Client: My starting design is a helical minibinder against large ribosomal subunit protein uL29 from Flammeovirgaceae.

Target: MKNSEIRALSVEELKERIATSTKSLEDLRFANAISPIENPMQIRDARKFVAQLKTELHTRTIAQVQEAVSKGELTRENAAEYLQQAKLPSSAKLSLLKKLISQAGK

Starting design: SEEELREAAERIAAELEEAFADPGQSPRMALRLVRRLEAYLKRMRRRGMHDEADELLERAIRWYTKWERARRQ

A model of the two together, with the target as the first chain:
Amino acid sequence: MKNSEIRALSVEELKERIATSTKSLEDLRFANAISPIENPMQIRDARKFVAQLKTELHTRTIAQVQEAVSKGELTRENAAEYLQQAKLPSSAKLSLLKKLISQAGK
Amino acid sequence: SEEELREAAERIAAELEEAFADPGQSPRMALRLVRRLEAYLKRMRRRGMHDEADELLERAIRWYTKWERARRQ
């Protein structure tokens, strides 16, 4: 799948595609551990595809947070509420949580 | 094992809940606990325990929200 096709997916489609492709990759790795698969490029290609999807989701997540800051939707005063209600990937929520806790110590 | 990993993550989560229940809790200590929890969440996700890891993260966020509000009062 080309990068342009990945960029055409919605955030929800990206999340779904990451989940299904990660599961497929896990299944391929399990099957290969039992009996080496005929085309080992399948695992490498599946790994690359999952990585491409995750990179695109990360890029969009950064853009979403930056836009929220510029619009005033994310401020120091409402950051906890934003973190709880925002539709962000779990990794982004965790990263933001750590940043907010760190800033609380300053 | 999955059961051992789940139990370890729940122990860290319990420590984090207790930490966030104290408005005077040190942000540095809280951050340390969150980083420990993160390590277990990553291990859980590598084993396909995605829903369980997400649930723990959402609990941690709810505890953080209460802690931050209490600190501002």
């Amino acid at each position: 799948m080309k990068n342009s096709e990945i960029r055409a997916l919605s955030v929800e489609e990206l999340k779904e595609r990451i989940a299904t492709s990660t599961k497929s990759l896990e299944d391929l790795r399990f099957a290969n551990a039992i009996s080496p698969i005929e085309n080992p490029m399948q695992i490498r290609d599946a790994r690359k595809f999952v990585a491409q999807l995750k990179t695109e989701l990360h890029t969009r997540t950064i853009a979403q947070v930056q836009e929220a800051v510029s619009k005033g939707e994310l401020t120091r005063e409402n950051a906890a509420e934003y973190l709880q209600q925002a539709k962000l990937p779990s990794s982004a929520k965790l990263s933001l949580l750590k940043k907010l806790i760190s800033q609380a110590g300053k | 094992s999955e059961e051992e990993l789940r139990e370890a993550a729940e122990r860290i989560a319990a420590e984090l809940e207790e930490a966030f229940a104290d408005p005077g809790q040190s942000p540095r200590m809280a951050l340390r606990l969150v980083r420990r929890l993160e390590a277990y969440l990553k291990r859980m996700r590598r084993r396909g325990m995605h829903d369980e890891a997400d649930e723990l993260l959402e609990r941690a966020i709810r505890w953080y929200t209460k802690w931050e509000r209490a600190r501002r009062q």

How does it sit?

Consultant: Every structure and binding change here is a computational prediction, not an observation. The binder's second and third helices do most of the work. Its F20, L31, V34, L57, I61 and Y64 cover a largely hydrophobic target patch that includes L83, L94, L97, L100 and I101. Around it, binder E38 and E58 form salt bridges with target K98 and K93, and binder R69 and R72 with target E81. This design is our first incumbent, the one to beat.

Client: Take V34→I + E38→M. V34 rests on target L97 and I101, while E38 lies against target L94 and pairs with K98. Is predicted binding preserved, improved or reduced?

Consultant: Greatly reduced, with no reliable pose. Methionine cannot form the salt bridge and isoleucine may crowd the patch, so either could be responsible.

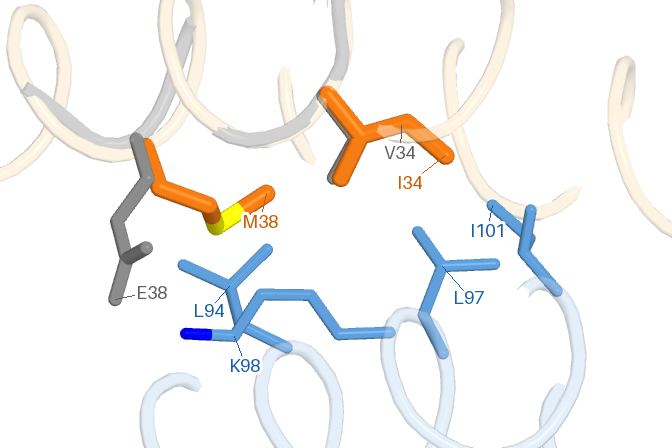
V34→I + E38→M on the incumbent's pose near target L94, L97, K98 and I101, with old side chains gray, new ones orange and target residues blue. These views use one predicted model apiece and draw its polar contacts as dashes; some don't hold up in repeat predictions, and the text doesn't count them.

Client: Would E38→N + E68→N be expected to bind less well than the incumbent? It alters the same bridge, and E68 only grazes target A104.

Consultant: Yes, far less well, and its placement is uncertain. Asparagine is polar but short and neutral, probably a poor partner for target K98.

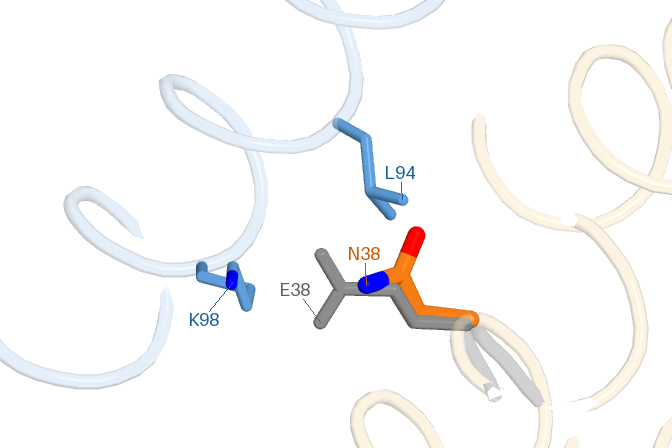
E38→N on the incumbent's pose, beside target L94 and K98.

Client: L31 lies against target K98 and S102; R71 touches target A104 and hydrogen-bonds to its backbone. Does L31→S + R71→Q strengthen predicted binding?

Consultant: No, it weakens sharply, and no clear pose emerges. Both side chains shrink, plausibly costing packing at 31 and reach at 71.

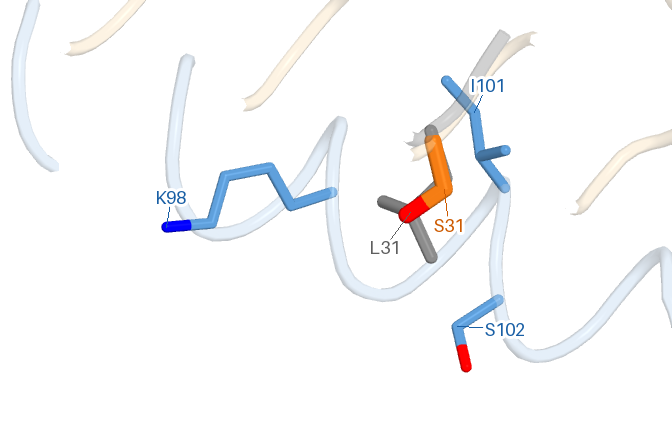
L31→S with target K98, I101 and S102.

Client: What is predicted for L57→N + R71→I? L57 sits on target S90 and L94, and R71 bonds to target A104.

Consultant: Much reduced binding, without a dependable pose. Asparagine likely suits the greasy L94 poorly, and isoleucine's side chain cannot donate a hydrogen bond.

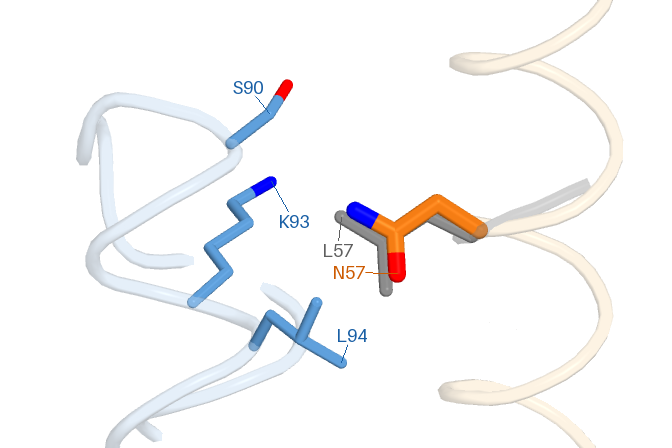
L57→N on the incumbent's pose, near target S90, K93 and L94.

Client: I61 nestles among target L83, Q84 and K93, and E68 skims target A104. Would I61→S + E68→R bind less well?

Consultant: Yes, far less well in the model, which cannot place it reliably. Serine may leave a cavity, though the charge reversal could also matter.

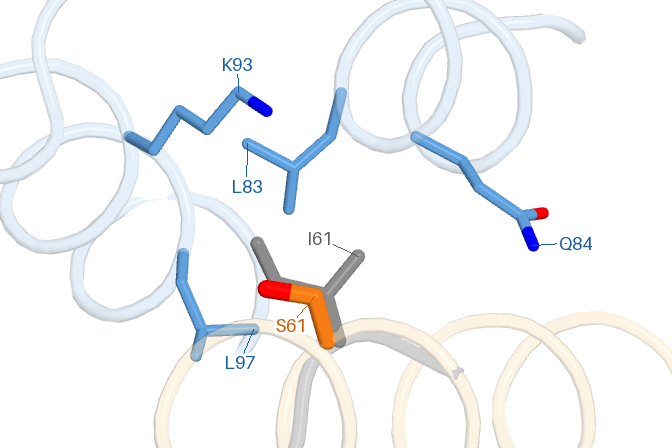
I61→S on the incumbent's pose, among target L83, Q84, K93 and L97.

Client: Does P27→L + E38→W bring stronger predicted binding? P27 meets target A104 and G105, and E38 pairs with target K98.

Consultant: No, it is much weaker, with no settled pose. Tryptophan trades a complementary charge for bulk, and replacing proline may alter the second helix's start.

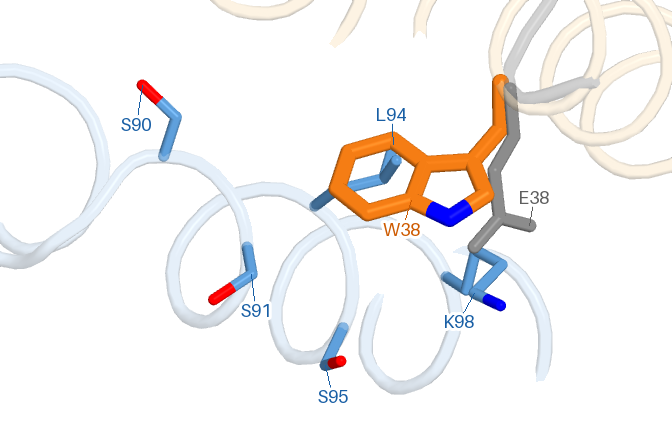
E38→W on the incumbent's pose, near target L94, S95 and K98.

Client: How does R45→V + R71→E fare? R45 brushes target S90, and R71 bonds to target A104.

Consultant: Predicted binding is heavily reduced and the pose unresolved. Glutamate cannot donate to a backbone carbonyl as arginine can, which may contribute.

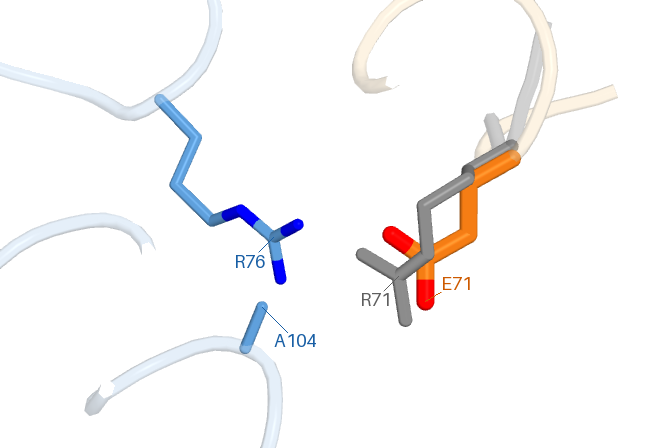
R71→E with target R76 and A104.

Client: Would R45→K + R69→K be expected to bind less well? R45 is at the edge of target S90, and R69 pairs with target E81.

Consultant: No, about as well, so the incumbent stays. K45 hydrogen-bonds to S90, but K69 has no lasting contact, and binder R72 loses its bond to the backbone of target E77. Gains and losses may cancel.

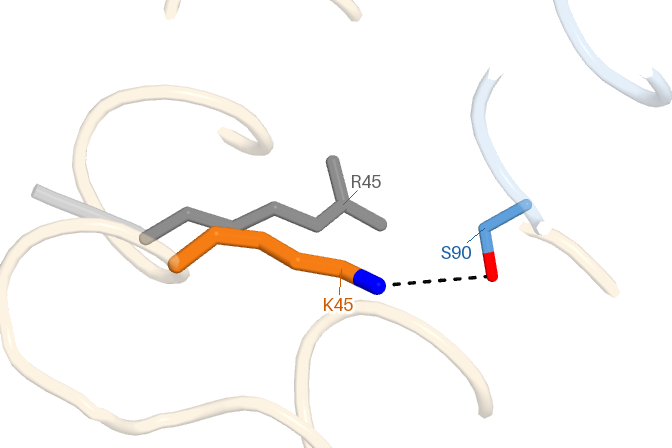
R45→K with target S90.

Client: Y64 spans target A80, L83, L97, L100 and I101, and E38 bridges to target K98. Does E38→F + Y64→I improve the prediction?

Consultant: No, binding weakens greatly, leaving no trustworthy pose. Isoleucine probably cannot fill the ring's space, and the bridge is forfeited too.

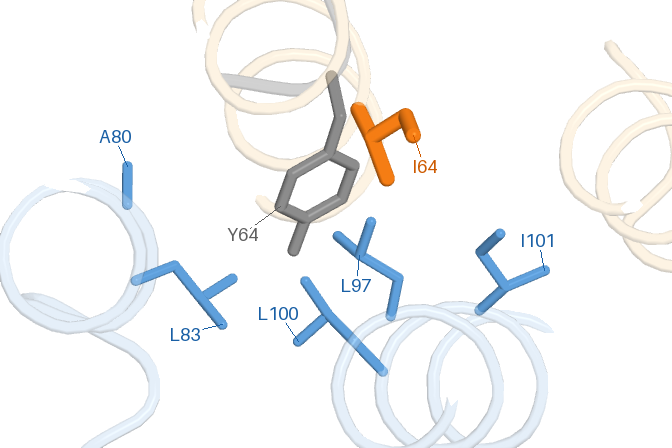
Y64→I among target A80, L83, L97, L100 and I101.

Client: With L57→Q + W67→I, is predicted binding preserved, improved or reduced? L57 covers target S90 and L94, and W67 leans on target A104.

Consultant: Greatly reduced, with the placement in doubt. A polar amide at 57 and a smaller side chain at 67 could both erode hydrophobic packing.

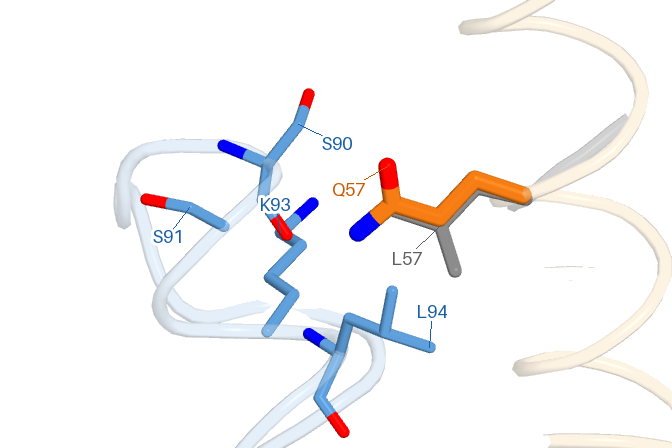
L57→Q on the incumbent's pose, near target S90, K93 and L94.

Client: Would P27→W + R71→V bind less well? Both old residues touch target A104, and P27 also meets target G105.

Consultant: Yes, less well by prediction. W27 lies on target S102 and G105, V71 makes no steady contact, and binder R72 lets go of target E77. Packing shifts elsewhere too, apparently without making up for the lost backbone bonds.

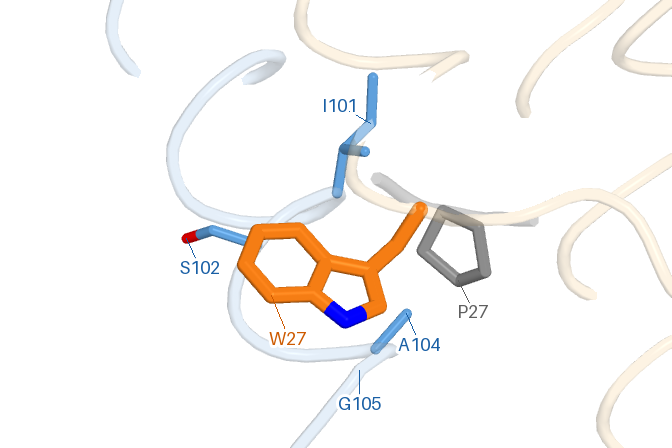
P27→W with target I101, S102, A104 and G105.

Client: H50 has no regular target contact, and T65 rests on target A80. Does H50→S + T65→V give stronger modelled binding?

Consultant: Yes, and it becomes the incumbent. V65 touches target Q84 as well as A80, while S50 stays clear of the target. Swapping a hydroxyl for a methyl plausibly suits this spot, though serine's share is unknown. The gain comes despite binder R46 nearing the like-charged target R29.

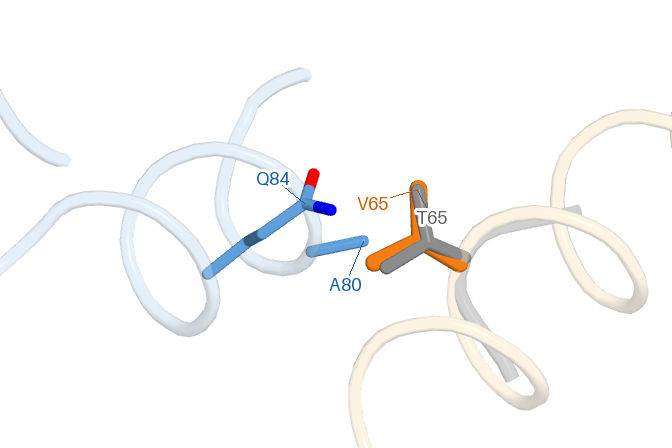
T65→V with target A80 and Q84.

Client: What happens to predicted binding with R35→Q + Y64→D? R35 grazes target K98, and Y64 fills the hydrophobic patch.

Consultant: It is greatly reduced, and no convincing pose remains. Burying a small charged group among leucines is the likelier problem.

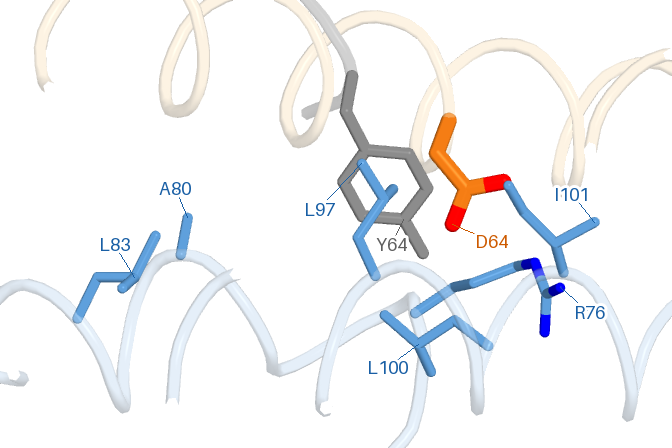
Y64→D near target A80, L83, L97, L100 and I101.

Client: Would R62→P + Y64→F bind less well? R62 just reaches target Q84, and Y64 sits in that same patch.

Consultant: No, it is predicted to bind better, and both mutations carry forward. F64 keeps tyrosine's partners, and P62 still only skims Q84. Binder V34, E58 and W67 gain packing on target K98, K93 and I101 respectively, while R71 loses its packing on target A104. The patch may prefer a ring without a hydroxyl, but proline could also adjust the helix.

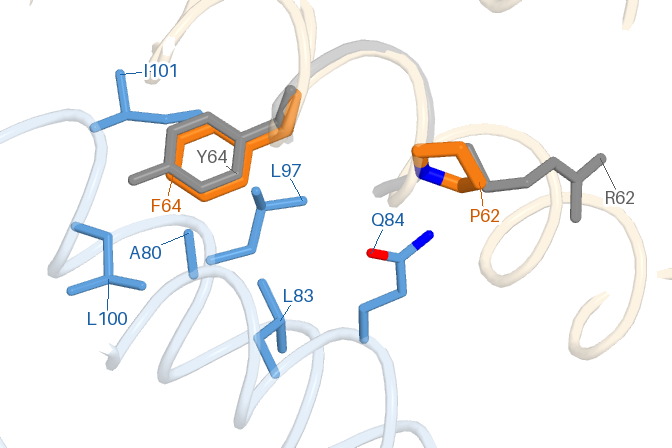
Y64→F + R62→P with target A80, L83, Q84, L97, L100 and I101.

Client: Does R45→K + E68→M strengthen predicted binding? R45 now brushes target T22, K23 and S90, and E68 brushes target A80.

Consultant: Yes, giving a new incumbent. K45 hydrogen-bonds to S90 and M68 settles onto A80. Binder R72 gains a salt bridge with target E81, while W67 leaves target A104. Methionine probably suits alanine's methyl better than glutamate does, though the mutations are not separated.

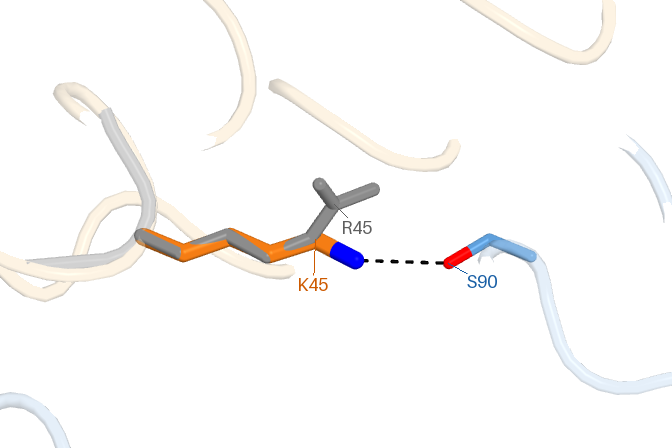
R45→K beside target S90.

Client: Is predicted binding preserved, improved or reduced following R47→N + M68→E? R47 skims target K23, and M68 covers target A80.

Consultant: Greatly reduced. N47 still skims K23, but E68 hardly reaches A80. Binder R46 loses its packing on target T22, although W67 regains target A104. This fits a preference for a nonpolar 68, without clearing N47.

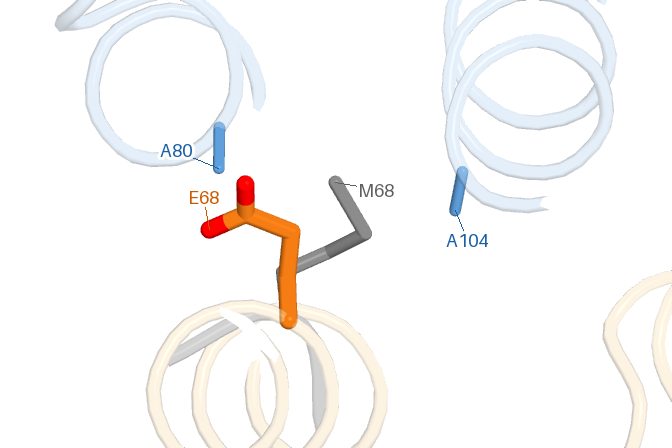
M68→E with target A80 and A104.

Client: R46 lies along target T22 and E26, forming a salt bridge with the latter; R71 bonds to target A104. Would R46→W + R71→H bind less well?

Consultant: Yes, far less well in the model. W46 finds no steady partner and H71 merely brushes A104, though binder E38 adds packing on target K98. Arginine's reach and charge likely matter at one or both ends of the interface.

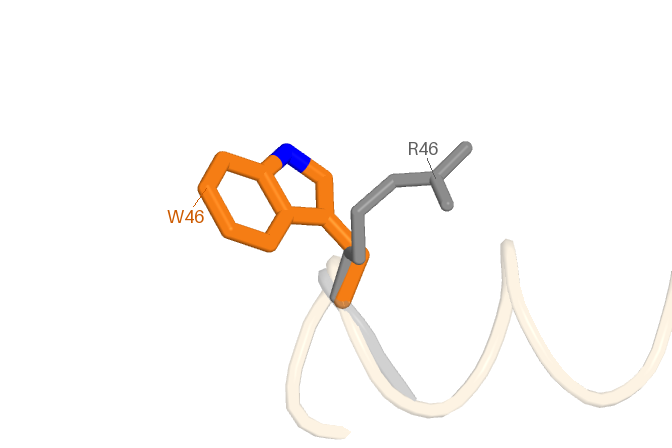
R46→W with the old binder laid onto the new pose, and no target residue close enough to draw.

Client: Does R35→E + K45→R bring stronger predicted binding? R35 grazes target K98, and K45 bonds to target S90.

Consultant: No, it roughly matches the incumbent, which stays. E35 remains peripheral, R45 gives up the hydrogen bond, and binder V34 slips off target I101. The bond from 45 seems dispensable, unless E35 compensates in a way the contacts don't show.

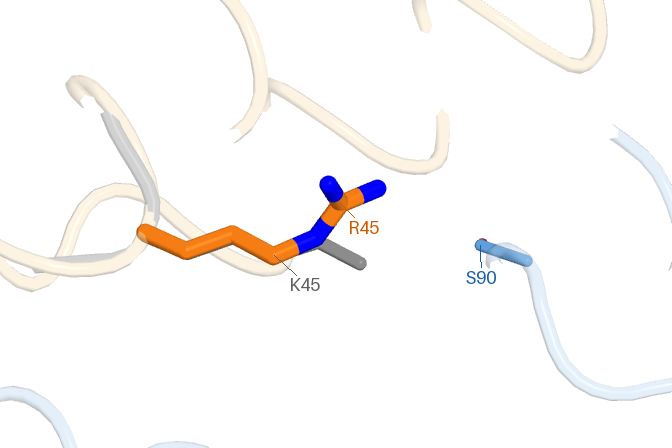
K45→R with target S90.

Client: How does A30→G + L57→F fare? A30 lightly touches target I101, and L57 sits on target S90 and L94.

Consultant: Predicted binding is reduced. G30 still grazes I101, and F57 extends to target K93 and L97, but binder V34 loses I101 and K45 loses its bond to S90. The ring may displace its neighbours, or glycine may loosen the helix.

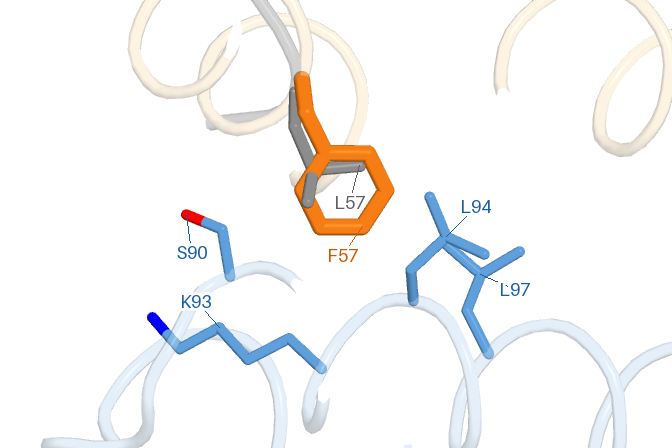
L57→F with target S90, K93, L94 and L97.

Client: Which design comes out best?

Consultant: The one carrying R45→K + H50→S + R62→P + Y64→F + T65→V + E68→M. It has a confidently modelled interface and is predicted to bind far better than the start.

Final design: SEEELREAAERIAAELEEAFADPGQSPRMALRLVRRLEAYLKRMKRRGMSDEADELLERAIPWFVKWMRARRQ

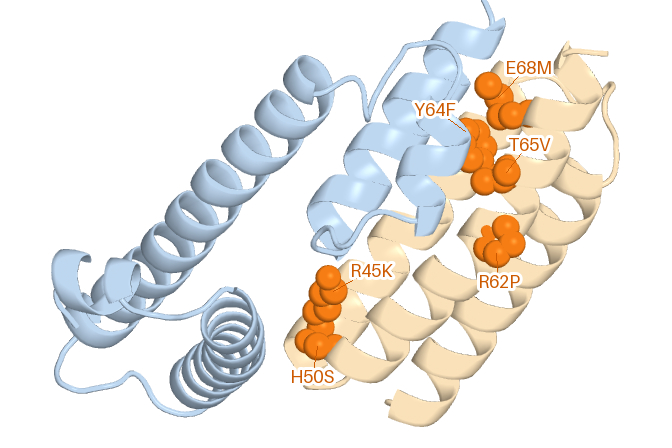
The final complex, with the target pale blue, the binder pale orange and side chains that differ from the start as orange spheres.

Client: What does this target want from a binder?

Consultant: Every round pairs two mutations, so individual preferences are inferred. The predictions favor a hydrophobic centre: binder F64 against target L83, L97, L100 and I101, supported by F20, L31, V34, L57, I61 and W67. They also favor nonpolar V65 and M68 over target A80.

Around that centre they favor complementary charges: binder E38 for target K98, E58 for K93, R46 for E26, and R69 and R72 for E81. Binder R71 supplies a long hydrogen-bond donor for the backbone of target A104, and position 45 appears to accept lysine or arginine.

They disfavor small or polar replacements at binder positions 31, 57, 61 and 64, and every variant replacing E38 or R71 is predicted to bind worse. Extra bulk at 27 or 57 brings no predicted benefit in these pairings, even where it reaches new target residues.